# Editing a minibinder against the chaperone NapD

The target is the chaperone NapD from Burkholderiales.

Target sequence: MSGEPQRRGDEIHIAGSLVHARLAEVAQVCAAIATLPNADVVQASVDGRLVVVLEAGSARDIVAVLDEIRNLPGVLNVALVYQHAEPTAAMLEEMTP

Starting binder: PSPEERLRRRAERKFPEASADGDELEVLVAVLRRLIERLPKKYRRYLAEVLARAEEILRRRAQ

Computed backbone of the complex, before any changes:
Amino acid sequence: MSGEPQRRGDEIHIAGSLVHARLAEVAQVCAAIATLPNADVVQASVDGRLVVVLEAGSARDIVAVLDEIRNLPGVLNVALVYQHAEPTAAMLEEMTP
Amino acid sequence: PSPEERLRRRAERKFPEASADGDELEVLVAVLRRLIERLPKKYRRYLAEVLARAEEILRRRAQ
């Protein structure tokens, strides 16, 4: 247990991003994101703004998924809005005086 | 102080009510919903309260 902070998979990184897609390609962009591991479109608007939640074992993996999304056809922009790192041990340490 | 109370305080610091705009608050709500699904069940009650407050703020802004 004491070695968990250095092992991948023992951390929870959850990020929220705004993805802007061309209006005509919103459905294709949503479908493409649905095929990516650890990415999930949780809201989509008619004007092409998508709220996408990302989960990964590291911040580097979050960045990698964002880059994959940026490369999808129809994606105009990807902005990282919130990022939360929740290693189980670190969360408990921060809550303990 | 319980671990659940400390988690709730941390989650509450993530959405300053006065400065959040609508797009950022929507993203925060999405993140909180995912956190509730992933964290141990003992933390869900506290995060659900934070989530309910964030959703109420969004509802008021939509009026």

Every structure and ranking here was computed by predicting the complex, and none was measured in an experiment.

## 1. R10E and L35M

With R10E and L35M, the binder ranked better than the starting design and became the reference. The start had no reliable predicted placement on NapD. Now E10, on the binder's first helix, lay against the target's Y82 and hydrogen-bonded to its H84, while M35, on the second helix, rested on the target's I14 and H84. Glutamate can accept a hydrogen bond from histidine, and flexible methionine suits a mostly nonpolar patch, so either edit may have helped.

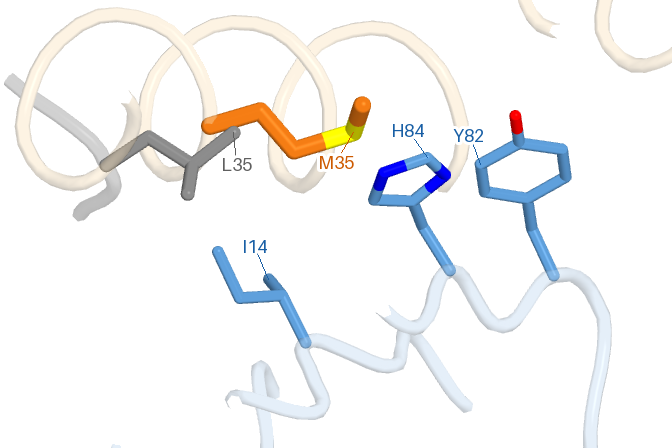
L35M beside the target's I14, Y82 and H84, with the old side chain in gray, the new one in orange and target residues in blue. The close-ups each come from a single predicted structure, whose polar contacts are dashed; some don't hold up in repeat predictions, and the text doesn't count them.

## 2. K14Y, V31S and L39F

The variant carrying K14Y, V31S and L39F ranked far worse, with no dependable pose. In the reference, K14 and V31 both touched the target's Y82, and L39, in the loop after the second helix, met the target's E86. Serine would offer the tyrosine less nonpolar surface, and the new aromatic rings may have been too bulky.

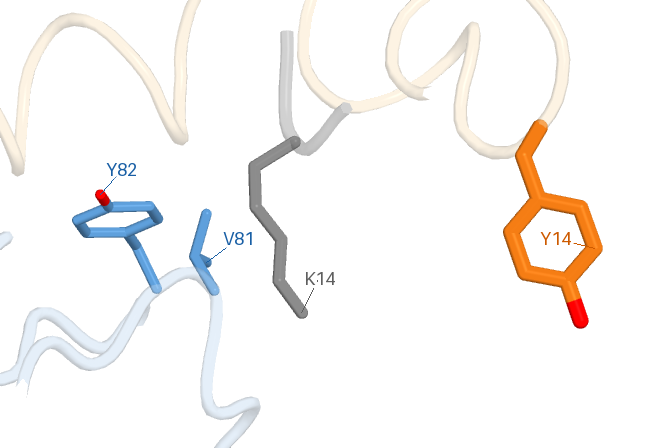
K14Y laid onto the reference pose, near the target's V81 and Y82.

## 3. E10A and A30I

Pairing E10A with A30I also ranked far worse and left the binder's position uncertain. Alanine cannot make E10's hydrogen bond to the target's H84. A30 had only grazed the target's V42, V51 and V53, but a light contact need not mean spare room, and branched isoleucine may have crowded those strands.

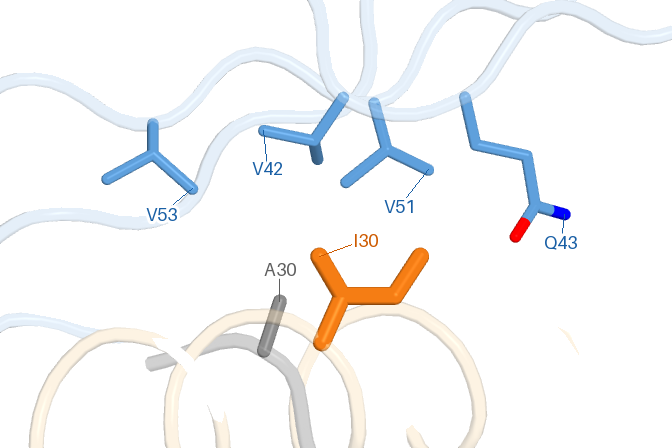
A30I near the target's V42, Q43, V51 and V53.

## 4. E10L and E24W

E10L and E24W together ranked far worse, and the prediction settled on no trustworthy arrangement. Leucine removed the carboxylate that had bonded to the target's H84. Tryptophan put a large ring where E24, early in the second helix, had leaned on the target's V81. Either change could have been responsible.

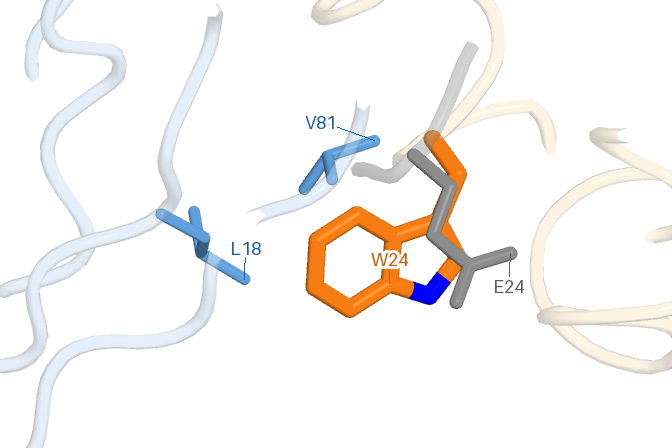
E24W near the target's L18 and V81.

## 5. E10P and D23Q

The E10P and D23Q variant ranked worse. P10 kept no regular contact with NapD, and the binder's K14 lost touch with the target's Y82, perhaps because proline disturbs a helix. Q23 still lay against the target's L18 and R49, but the neutral amide gave up the salt bridge that D23 had made with that arginine.

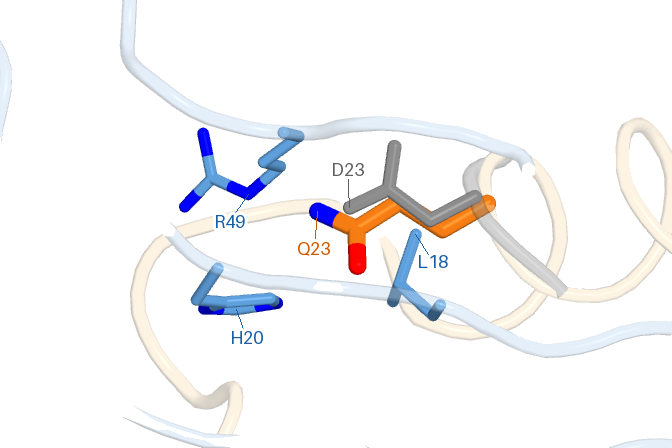
D23Q beside the target's L18, H20 and R49.

## 6. A11L, E26A and I57A

Combining A11L, E26A and I57A ranked far better, and all three edits entered the new reference. A11 had only brushed the target's Y82, whereas leucine settled against it. The binder's E10 also gained a hydrogen bond to that tyrosine, and its L39 reached the target's I14.

Position 26 stayed at the fringe of the target's Q43 and V51, and position 57, on the third helix, remained outside the interface. Better nonpolar cover for the tyrosine ring is a plausible explanation, although A11L was not tested alone.

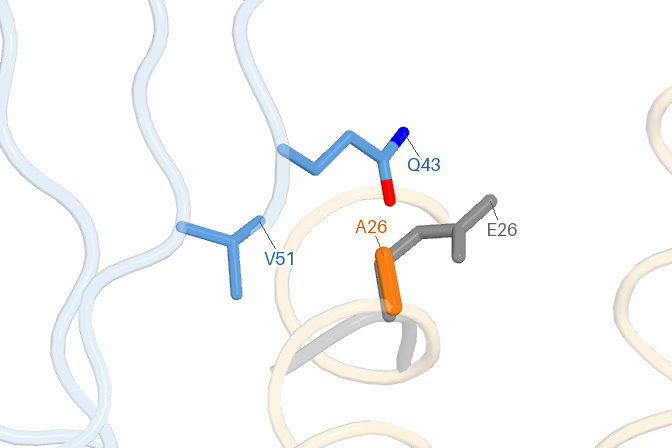
E26A near the target's Q43 and V51.

## 7. L7Q, E10I and A30I

A variant with L7Q, E10I and A30I ranked far worse and could not be placed with confidence. L7 had rested on the target's H84, and E10 had hydrogen-bonded to both that histidine and Y82. The edits made the first site polar and stripped the second of its bonding groups. As in variant 3, isoleucine at 30 may also have crowded the target's valines.

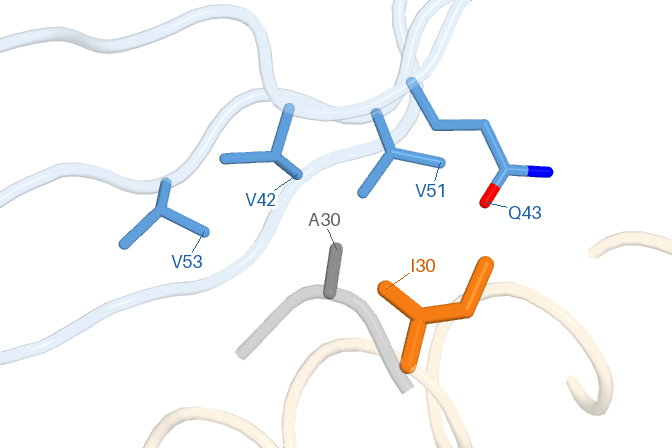
A30I facing the target's V42, Q43, V51 and V53.

## 8. L28Y and L39I

L28Y with L39I ranked far worse. Y28 touched the target's Y82, as leucine had. L39, however, had spanned the target's I14, H84 and E86, and isoleucine kept only E86. The binder's Y43 also lost its hold on E86, and E10 no longer lay against the tyrosine ring. Isoleucine branches closer to the backbone than leucine, which may have changed how the loop sat.

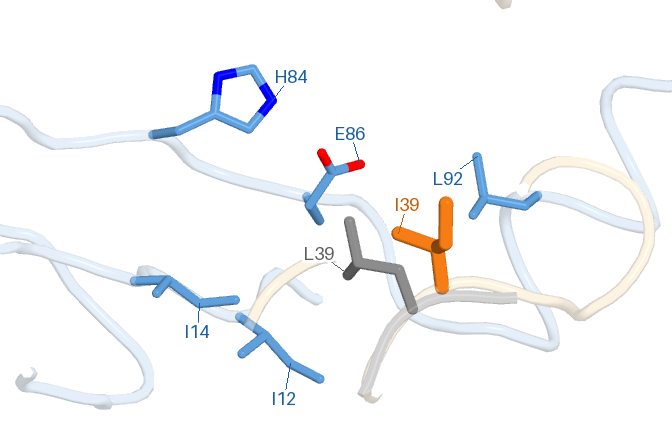
L39I among the target's I12, I14, H84, E86 and L92.

## 9. D23L and L28F

The ranking was about the same with D23L and L28F, so neither was kept. L23 gave up the salt bridge to the target's R49 but touched its L18, S45 and R49, and the binder's D21 took over the charge pairing. F28 preserved the contact with the target's Y82.

Elsewhere, the binder's V31 gained the target's I14 and A15, while L7 lost the target's H84 and L39 lost its I14. Gains and losses may have cancelled.

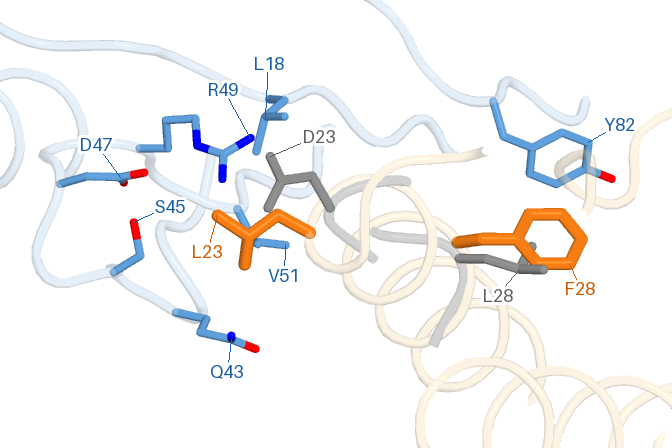
D23L and L28F, with target residues including L18, S45, R49 and Y82.

## 10. E10L, K14L and M35F

Introducing E10L, K14L and M35F gave a variant that ranked far worse. Both leucines touched the target's Y82, but E10's hydrogen bonds were gone, as was the one from K14 to the backbone of the target's V81.

F35 left Y82 and extended to the target's A85, E86 and M91, and the binder's R6 gained a salt bridge with E86. Meanwhile, the binder's L7, L11 and V27 each lost a contact. The added nonpolar bulk apparently could not replace the original fit.

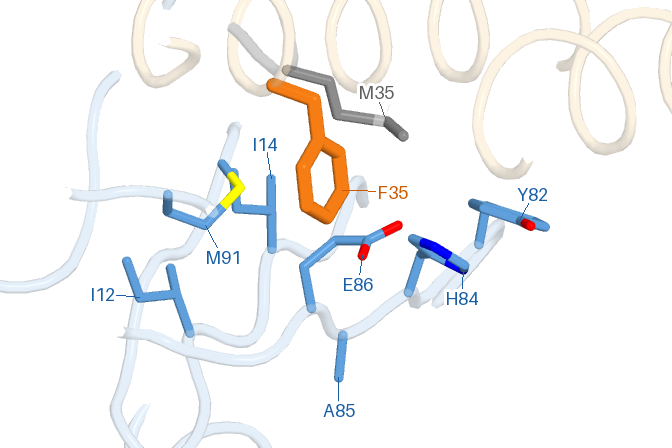
M35F among target residues including I14, Y82, H84, A85, E86 and M91.

## 11. K14L, M35L and K42E

K14L, M35L and K42E ranked worse as a set. Leucine at 14 again kept the target's Y82 but lost V81, whose backbone it cannot hydrogen-bond through its side chain. L35 retained the target's I14 and H84 without reaching Y82, and the binder's L39 slipped off I14 and H84. Position 42 had no lasting contact either way, so the longer lysine and methionine seem the likelier losses.

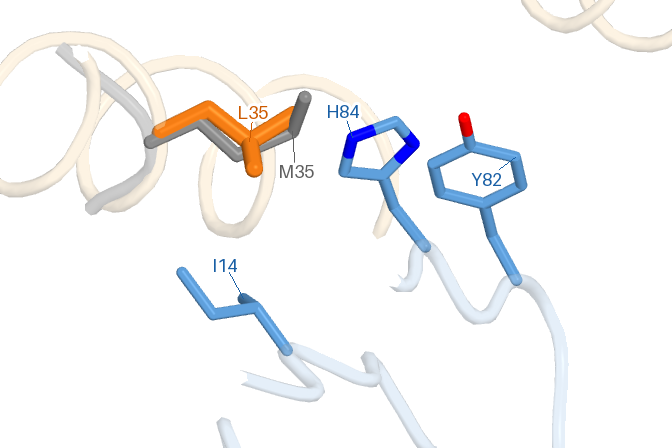
M35L beside the target's I14, Y82 and H84.

## 12. L7S and R38N

With L7S and R38N, the binder ranked far worse and had no reliable pose. Serine is probably too small to cover the target's H84 as L7 did. R38, at the end of the second helix, had lain along the target's I14 and formed a salt bridge with its E55. Asparagine has neither that reach nor that charge.

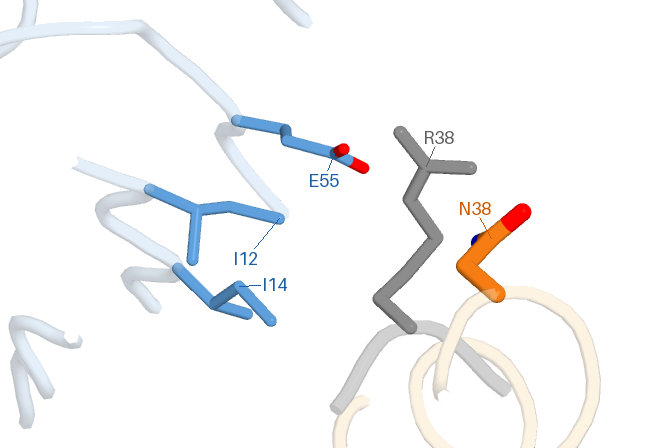
R38N laid onto the reference pose, near the target's I12, I14 and E55.

## 13. P16D, E24A and R44H

P16D, E24A and R44H left the ranking essentially unchanged and were not carried forward. Positions 16 and 44 stayed out of the interface, and A24 only skimmed the target's V81, which glutamate had touched more fully. The binder's R34 gained contact with the target's E55, while E10 lost its hydrogen bond to the target's H84. That bond, on its own, appeared dispensable here.

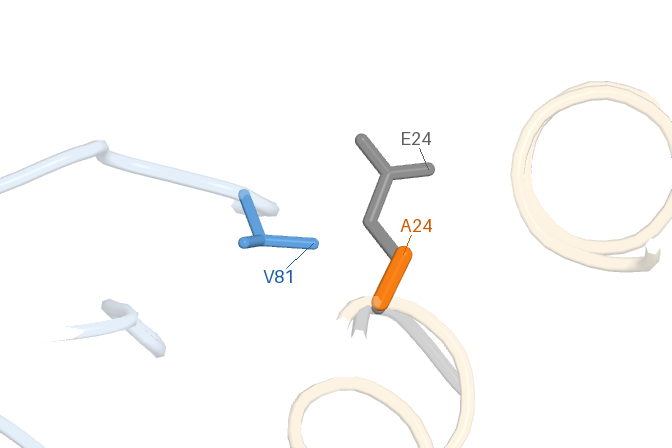
E24A near the target's V81.

## 14. E4P and Y43L

The variant with E4P and Y43L ranked better and became the reference. L43, on the third helix, kept tyrosine's contact with the target's E86 but not its hydrogen bond. The binder's R6 gained a hydrogen bond to the backbone of the target's A85, while L39 lost the target's H84.

Position 4 made no regular contact before or after. Proline can suit the first turn of a helix and may have steadied the stretch carrying R6, but the two edits cannot be separated.

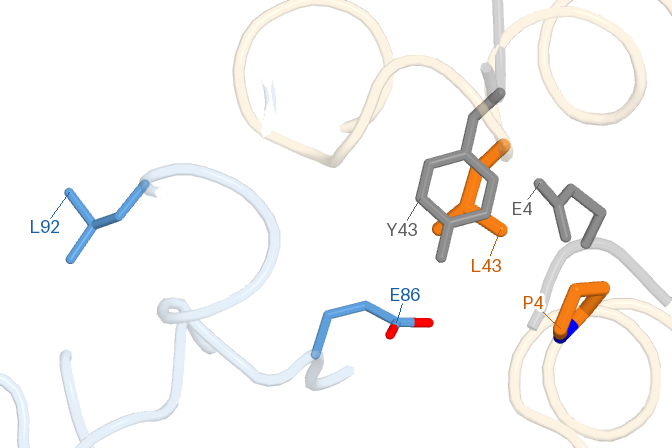
Y43L and E4P, shown with the target's E86 and L92.

## 15. R6E, A20G and E24A

Together, R6E, A20G and E24A ranked worse. R6 had hydrogen-bonded to the backbone of the target's A85 and formed a salt bridge with its E86; glutamate did neither. Position 20 stayed clear of NapD, while A24 and K14 both lay less closely against the target's V81. Since E24A was tolerated in variant 13, the charge reversal is the stronger suspect, though glycine may also have loosened the helix.

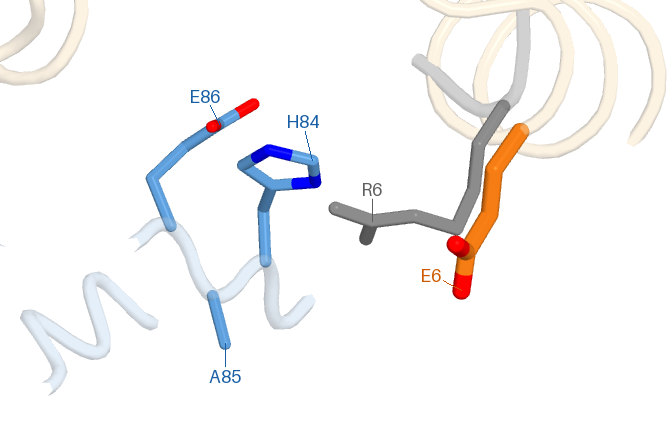
R6E near the target's H84, A85 and E86.

## 16. V29A and R44H

V29A plus R44H ranked far worse. Neither position held a lasting contact with NapD before or after, so local contacts do not explain the drop. The losses lay elsewhere: R6's hydrogen bond to the target's A85, K14's packing against its V81, and M35's contact with its Y82. An indirect shift in the binder's helices is possible.

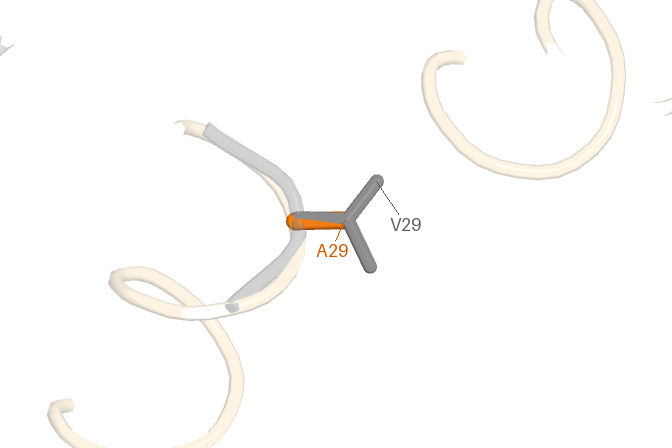
V29A, with no target residue close enough to be drawn.

## 17. L7F, V27D and A30P

The combination of L7F, V27D and A30P ranked far worse, leaving no credible pose. V27 had nestled among the target's G16, S17, L18, V51 and V81, a largely nonpolar site where burying aspartate should be costly. Proline at 30 could have kinked the same helix, and phenylalanine at 7 added bulk beside the target's H84.

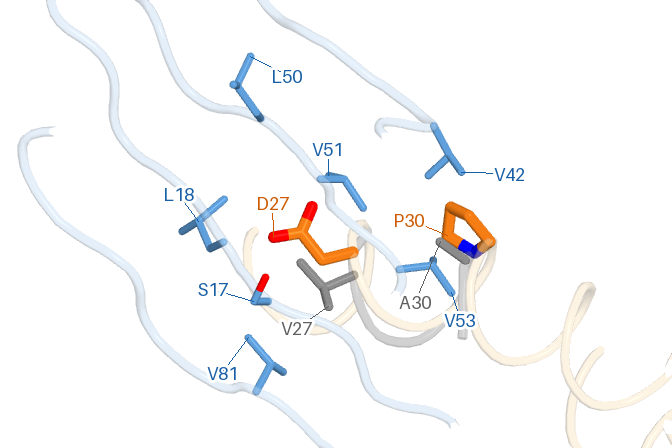
V27D and A30P laid onto the reference pose, near target residues including S17, L18, V42, V51, V53 and V81.

## 18. L39M and K42V

L39M and K42V produced a variant that ranked far worse. M39 kept the target's E86 but lost its I14, as isoleucine had in variant 8. V42 met the target's M95, whereas lysine had grazed its E94. The binder's R6 and K14 also lost their hydrogen bonds to the target's backbone. Leucine's shape at 39 may help seat the whole binder, although it was never changed alone.

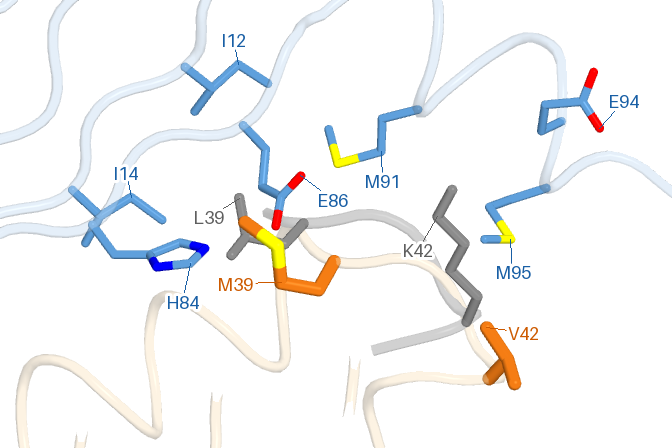
L39M and K42V, with target residues including I14, E86, E94 and M95.

## 19. E24A and V29A

With E24A and V29A, the design ranked about level with the reference, which was retained. A24 only brushed the target's V81, and position 29 remained outside the interface. The binder's V31 gained the target's I14 and A15, while E10 and K14 lost packing against the target's Y82 and V81, respectively.

Both edits of variant 16 had now appeared in neutral variants. Its drop may therefore have depended on the combination, or on variability in the prediction.

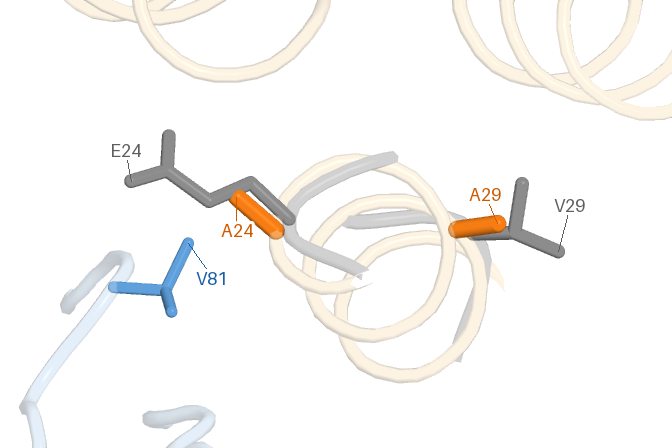
E24A and V29A, shown with the target's V81.

## The final design

The best design overall was variant 14, carrying E4P, R10E, A11L, E26A, L35M, Y43L and I57A. It ranked far better than the start and had a confidently predicted interface.

Final binder: PSPPERLRRELERKFPEASADGDELAVLVAVLRRMIERLPKKLRRYLAEVLARAEEALRRRAQ

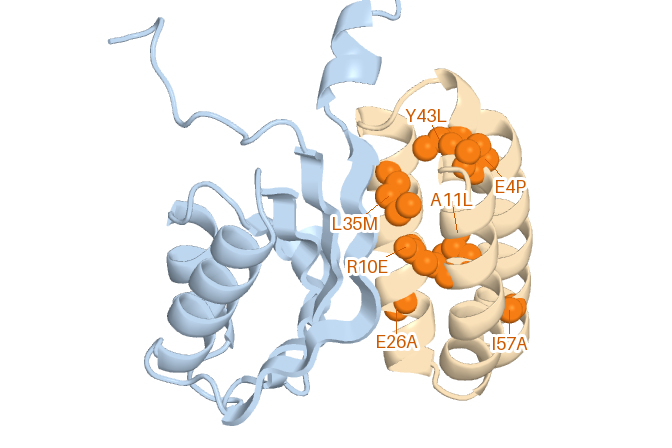
The final complex, with the target in pale blue, the binder in pale orange and side chains that differ from the start as orange spheres.

## What NapD wants from a binder

The predictions favor a binder that covers the target's strand from V81 to E86 with both polar and nonpolar side chains. Edits came in groups, so preferences at single positions are inferences.

On the binder's first helix, they favor leucines at 7 and 11 against the target's H84 and Y82, with glutamate at 10 hydrogen-bonding to both. Long, positive side chains suit the flanks: R6 reached the target's A85 backbone and E86, and K14 reached its V81 backbone.

On the second helix, they favor valine at 27 near the target's L18, V51 and V81, and a small residue at 30. Nonpolar side chains at 28 and 31 and methionine at 35 cover the target's Y82. Charges complete the edge, with the binder's R34 pairing with the target's D40 and E55, R38 with E55, and D23 with R49, although position 23 appeared more forgiving.

Beyond that helix, they favor leucine at 39 against the target's I14 and E86. The binder's L43 also met E86, while its P40 and the backbone of K41 engaged the target's E94.

The predictions argue against replacing E10 or K14 with nonpolar residues, reversing the charge at 6, shortening R38, burying a charge at 27, putting bulk or proline at 30, or exchanging L39 even for a similar side chain.